# Reading the interface of a minibinder, mutation by mutation

A lone tryptophan stands out at this site on the target, a ribosomal-protein-alanine acetyltransferase from Bacillales. The site also includes helical leucines and methionine, several loops, and strands bearing acidic side chains.

Target sequence: MIENIDTERLRLQKMEKADAKSLLTIWSDPDVTKYMNITQFTQEEQALEMIELLEQLAKQHKAIRFSIFEKASNHIIGSCGFNMLDYDNALTEIGYDLGKEYWGKGYATEAITALIDYAFKHLKMETIAAEVDAANINSIKVLKKLNFIYQEKHNTEDTLQLYTLTKS

Starting minibinder, 82 residues long: MGELSPAEQERILGLQKPGVIPEEILEELKRRLREGHAEEVHRVLEEQLKRAARRRYERLGVSYNPDANPRQVIVGLAFRVA

All structures and outcomes here come from computational assessment of the interface, and none from experiment. Each candidate is compared with the parent sequence, meaning the best design up to that point.

## 1. Position 58

What happens on mutating binder glutamate 58 to aspartate, in helix 3?

Prediction: The candidate ranks worse, and the parent sequence stays. Glu58 only grazes target His154, and the shorter aspartate has no lasting contact. Binder Arg59 and Asn65 lose hydrogen bonds to target His154 and Asp88, respectively, and binder Asn69 leaves target Leu57, so the cost may be indirect.

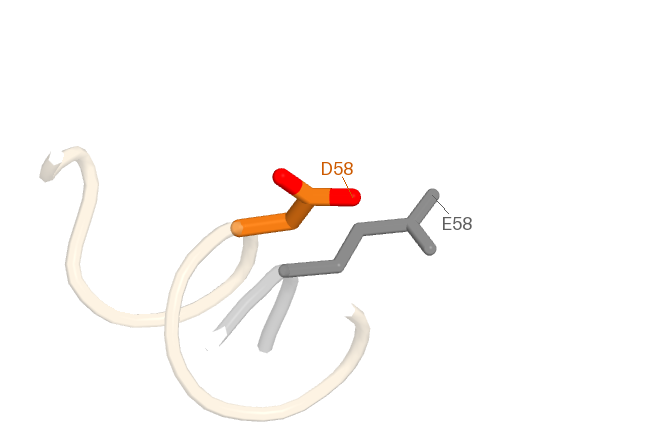
Glutamate 58 to aspartate, with the old side chain gray and the new orange; target residues, blue in close-ups, are too distant to appear here. Only one of the repeated predictions is pictured each time, with dashes for its possible hydrogen bonds; the discussion ignores those that don't recur across predictions.

## 2. Position 51

Does changing binder arginine 51 to glutamine, also in helix 3, matter?

Prediction: The ranking is essentially unchanged, and Arg51 remains. Neither side chain holds a contact with the target, which probably explains why the charge is dispensable.

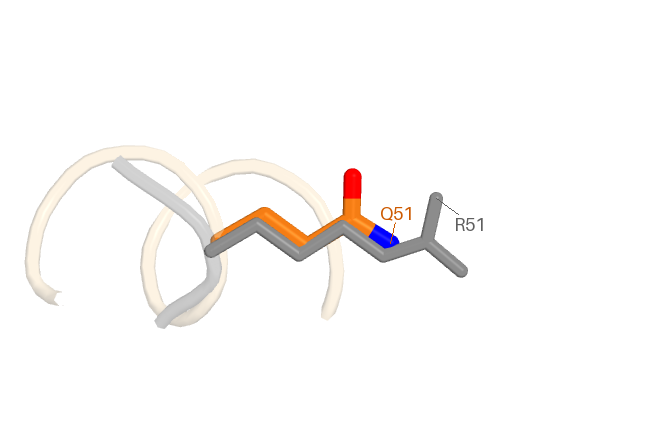
Arginine 51 to glutamine, with no target residue near enough to draw.

## 3. Position 77

What follows from mutating binder leucine 77 to alanine, in helix 4?

Prediction: Predicted affinity is higher, and Ala77 enters the parent sequence. Both residues rest against Asn37 in a target loop and share a backbone hydrogen bond with it. Binder Val62 gains packing on target Leu91. Leucine's extra bulk seems unnecessary, and removing it may let the binder settle more comfortably.

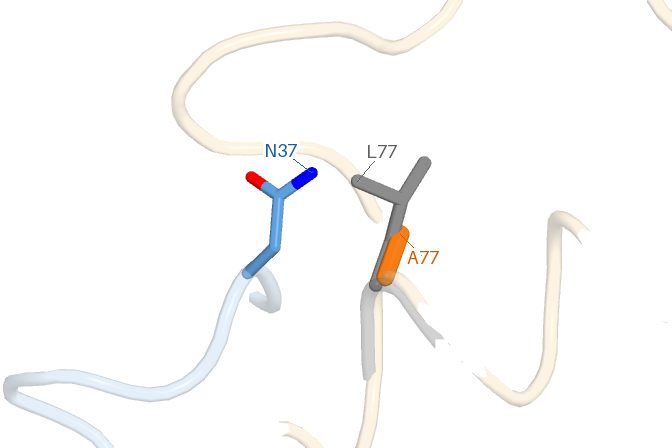
Leucine 77 to alanine, beside target Asn37.

## 4. Positions 17 and 63

How does the binder take two loop mutations, lysine 17 to proline and serine 63 to proline?

Prediction: It ranks better, and both are carried forward. Lys17 hydrogen-bonds to target Thr33, Asn37 and Ile38, whereas Pro17 simply lies against Asn37. Pro63 preserves serine's backbone hydrogen bond to target Asn89.

Binder Leu15 trades target Phe41 for Leu53. Binder Pro18 gains packing on target Asn37 as binder Ala77 loses its hold there, and binder Ala82 bonds to target Ser139. Proline restricts backbone motion and may steady these loops, though neither mutation can be credited alone.

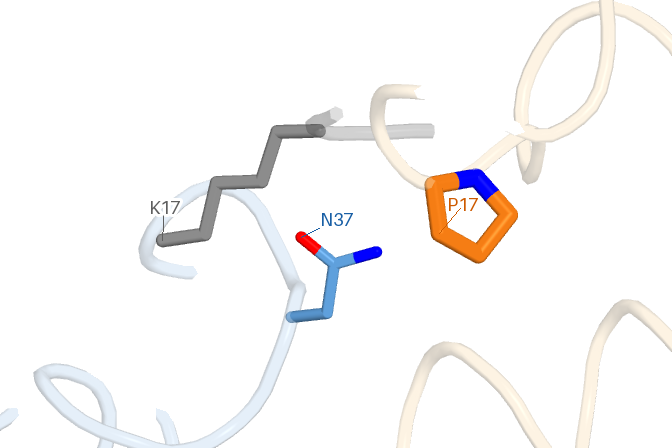
Lysine 17 to proline near target Asn37, with the old binder laid onto the new pose.

## 5. Position 56

What is the effect of binder arginine 56 to histidine, in helix 3?

Prediction: Predicted affinity is about level, so Arg56 stays. Arginine leans on target Met84 and forms a salt bridge with target Glu93. Histidine offers just a hydrogen bond to Glu93, and binder Ala82 loses its bond to target Ser139. A polar partner may be all this acidic strand needs here.

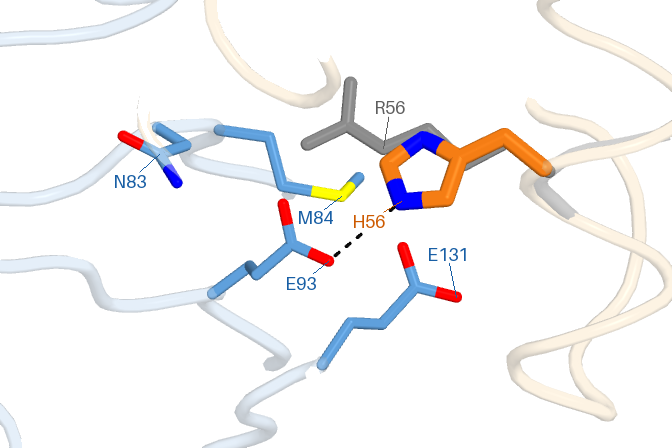
Arginine 56 to histidine, with target Asn83, Met84, Glu93 and Glu131.

## 6. Positions 74 and 79

What comes of pairing binder isoleucine 74 to tyrosine, in helix 4, with phenylalanine 79 to arginine, in the tail beyond it?

Prediction: This candidate ranks worse and is set aside. Phe79 nestles among target Trp27, the site's tryptophan, and Met36, Met50, Leu54 and Arg65, while its backbone bonds to target Asn83. Arg79 maintains none of this, and the binder shifts. Tyr74 retains packing on target Leu53 and adds a backbone bond to target Asn37. Offering a charge to a largely nonpolar pocket is the likelier cause, although it is not tested separately.

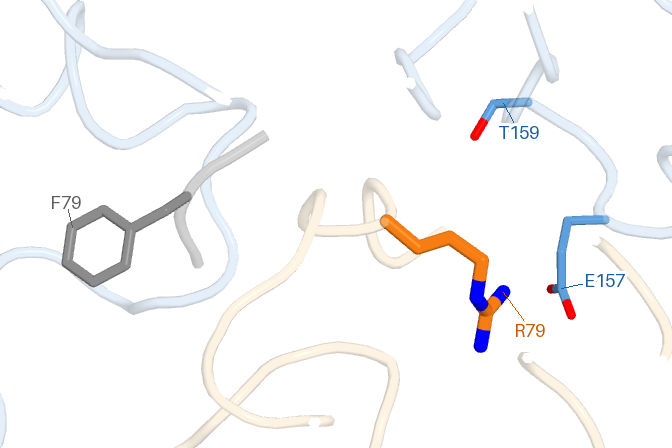
Phenylalanine 79 to arginine, with target Glu157 and Thr159 and the old binder overlaid on the new pose.

## 7. Position 82

At the binder's last residue, what does alanine 82 to valine do?

Prediction: It ranks much like the parent sequence and is not adopted. Valine keeps alanine's packing on target Met36 and Asp97 and its backbone hydrogen bonds to target Tyr96, Asn136 and Ser139. It also reaches target Val32, without evident benefit. The shared backbone bonds may matter more than extra nonpolar surface.

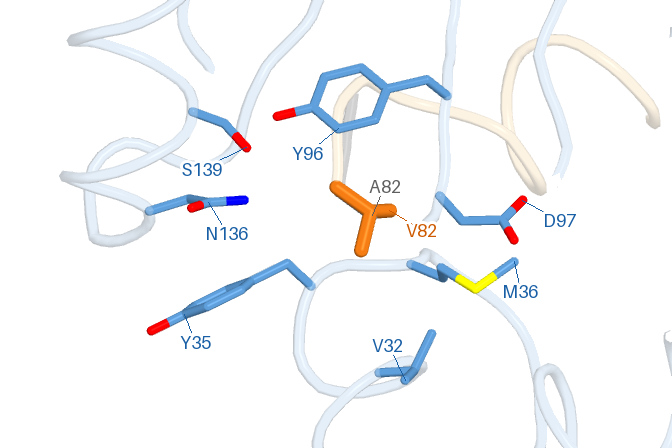
Alanine 82 to valine, among target Val32, Tyr35, Met36, Tyr96, Asp97, Asn136 and Ser139.

## 8. Positions 60 and 74

How do binder leucine 60 to methionine and isoleucine 74 to methionine fare, in helices 3 and 4?

Prediction: Predicted affinity hardly moves, and neither is kept. Met60 covers target Met84 and Leu91, as leucine does, and extends to Glu93. Met74 still meets target Leu53. Packing elsewhere shows both gains and losses. These positions appear to accept a flexible hydrophobic substitute of similar size.

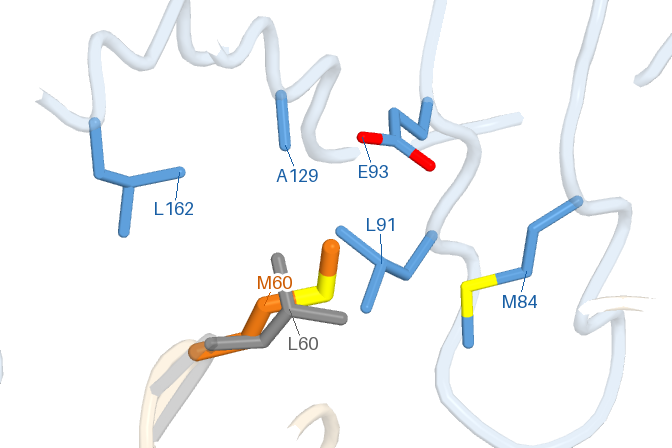
Leucine 60 to methionine, with target Met84, Leu91, Glu93, Ala129 and Leu162.

## 9. Position 82

What if the binder's terminal mutation is alanine 82 to glutamate?

Prediction: Predicted affinity is far lower, and Ala82 stays. The binder adopts a different pose, in which Glu82 merely brushes target Asn138 and all of alanine's contacts are gone. Since valine is tolerated, glutamate's greater length, or its negative charge near target Asp97, is a plausible cause.

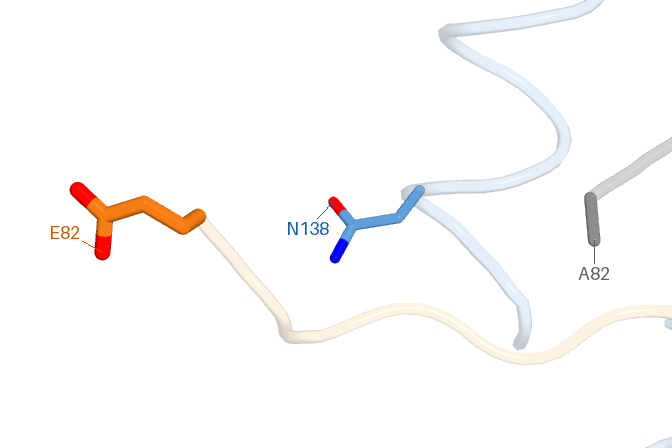
Alanine 82 to glutamate near target Asn138, with the old binder laid onto the new pose.

## 10. Positions 72 and 77

Within binder helix 4, what results from glutamine 72 to leucine plus alanine 77 to asparagine?

Prediction: The pair ranks far worse and is dropped. Gln72 lies against target Leu57 and Lys62 and hydrogen-bonds to the latter's backbone, while Leu72 finds no stable partner. The pose shifts, taking position 77 from the edge of target Asn37 to glancing contacts around target Asn83 and Glu93. Losing glutamine's amide, enlarging position 77, or both could be responsible.

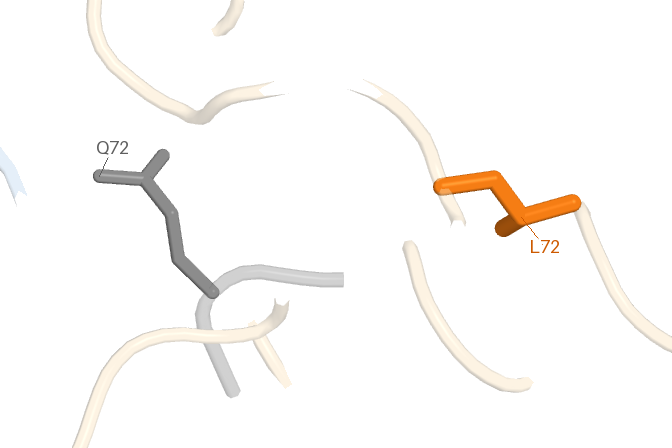
Glutamine 72 to leucine, with the old binder overlaid on the new pose and no target residue close enough to show.

## 11. Positions 17 and 69

Where do the binder loop mutations proline 17 to threonine and asparagine 69 to glutamine leave the design?

Prediction: It ranks worse, so the parent sequence stands. Thr17 only skims target Asn37, where proline packs. Asn69 rests on target Leu57 and hydrogen-bonds to Gln60, but the longer Gln69 just grazes target Lys62 and Met84. As the binder shifts, its Leu15 leaves target Glu49, Met50 and Leu53. New contacts, including a salt bridge from binder Arg11 to target Glu49, apparently do not compensate. Either mutation could drive the change.

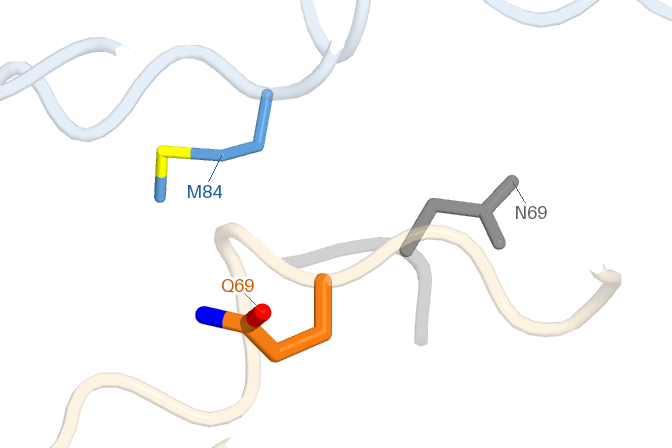
Asparagine 69 to glutamine near target Met84, with the old binder laid onto the new pose.

## 12. Positions 71 and 78

What do binder arginine 71 to tyrosine and alanine 78 to aspartate bring to helix 4?

Prediction: Predicted affinity is much lower, and both are discarded. Arg71 packs against target Leu53, which Tyr71 scarcely reaches. Ala78 sits lightly by target Ile38 and Met50, whereas Asp78 presses against them, and binder Pro18 loses its contacts with target Asn37. A carboxylate is costly to shield from water among nonpolar groups, which may explain the drop, though tyrosine could contribute.

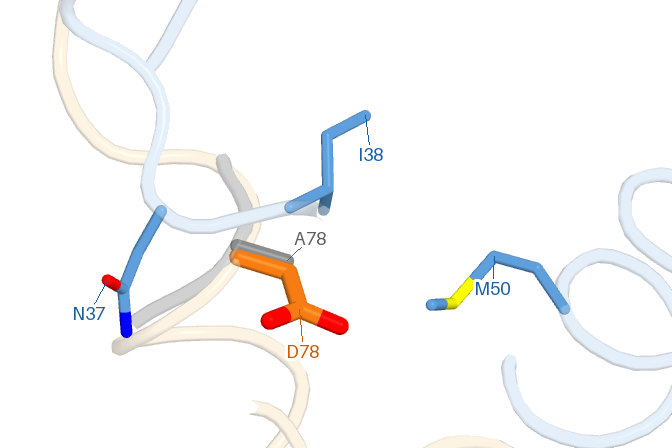
Alanine 78 to aspartate, with target Asn37, Ile38 and Met50.

## 13. Positions 71 and 76

In the same binder helix, what about arginine 71 to leucine with glycine 76 to serine?

Prediction: The candidate ranks better and becomes the parent sequence. Leu71 keeps the contact with target Leu53, now with a wholly nonpolar side chain. Gly76 hardly meets the target, but Ser76 hydrogen-bonds to target Glu93.

Binder Arg56 leaves target Met84 and adds a salt bridge to target Glu131, binder Leu60 reaches target Leu162, and binder Gln72 moves its hydrogen bond from the backbone of target Lys62 to that of Asn83. Both new residues seem suited to their neighbours, but their shares of the gain are unknown.

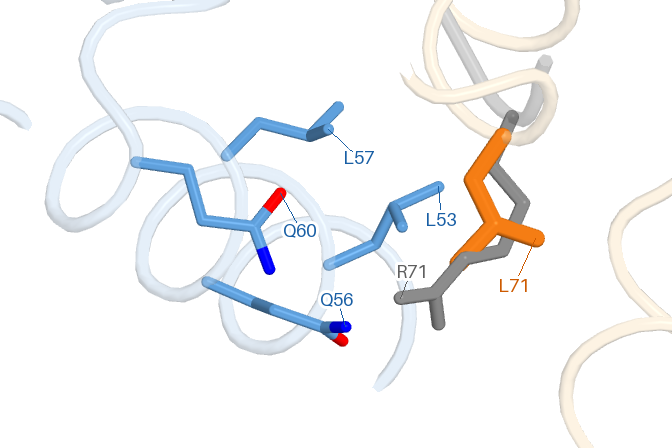
Arginine 71 to leucine, with target Leu53, Gln56, Leu57 and Gln60.

## 14. Positions 74 and 77

How does binder helix 4 respond to isoleucine 74 to histidine and alanine 77 to tyrosine?

Prediction: The design ranks far worse, and neither mutation is retained. His74 keeps target Leu53 and adds Met50, while Tyr77 preserves the backbone bond to target Asn37. Binder Leu15 and Arg80 lose packing on target Leu53 and Glu131, respectively. These modest changes do not explain so large a fall. Polarity at 74 or bulk at 77 may be involved.

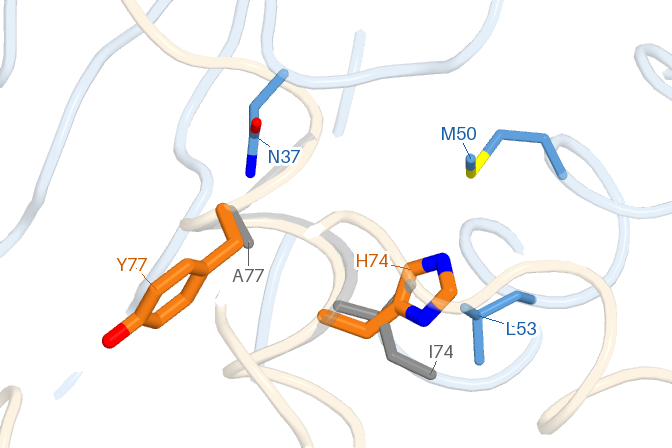
Isoleucine 74 to histidine and alanine 77 to tyrosine, with target Asn37, Met50 and Leu53.

## 15. Positions 56 and 57

What happens in binder helix 3 when arginine 56 to histidine accompanies tyrosine 57 to alanine?

Prediction: Predicted affinity is about the same, and the parent sequence is retained. His56 replaces salt bridges to target Glu93 and Glu131 with a hydrogen bond to Glu93. Ala57 gives up tyrosine's packing on target Met84 and hydrogen bond to Asp86, and binder Pro17, Leu60 and Pro63 also shed contacts. The contacts do not account for the level result, which suggests that a visible interaction need not contribute much.

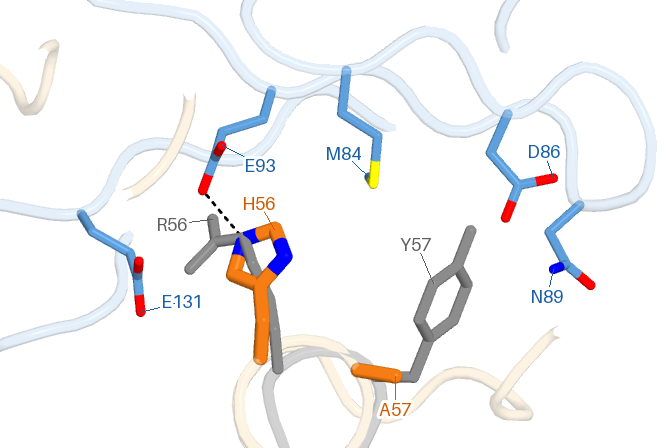
Arginine 56 to histidine and tyrosine 57 to alanine, with target Met84, Asp86, Asn89, Glu93 and Glu131.

## The resulting design

Candidate 13 is the best overall, with a confidently modelled interface that ranks far better than the start. It carries leucine 77 to alanine, lysine 17 to proline, serine 63 to proline, arginine 71 to leucine and glycine 76 to serine.

Final sequence: MGELSPAEQERILGLQPPGVIPEEILEELKRRLREGHAEEVHRVLEEQLKRAARRRYERLGVPYNPDANPLQVIVSAAFRVA

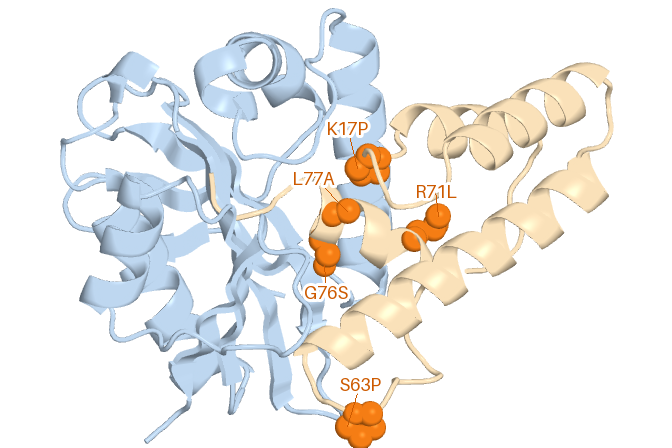
The whole final complex, with the target pale blue, the binder pale orange and side chains that differ from the start as orange spheres.

## What this target wants from a binder

The predictions favor an interface carried by binder helix 4 and its tail. Nonpolar Leu71, Ile74 and Val75, helped by Leu15, cover the target helix around Leu53 and Leu54. Aromatic binder Phe79 fills the pocket at target Trp27, and alanine or valine at binder position 82 allows backbone bonds to target Tyr96, Asn136 and Ser139.

Along the target's strands, the favored design places polar binder Gln72 and Ser76 by target Asn83 and Glu93. It also has alanine at binder position 77 and prolines at 17 and 63, and it keeps Glu58 and Asn69. Binder positions 51, 56, 57 and 60 tolerate the substitutions tried.

The clearest thing to avoid is glutamate at binder position 82. With less certainty, because the mutations come in pairs, the predictions also disfavor charge at 78 or 79, polar rings at 74, leucine at 72, and asparagine or tyrosine at 77.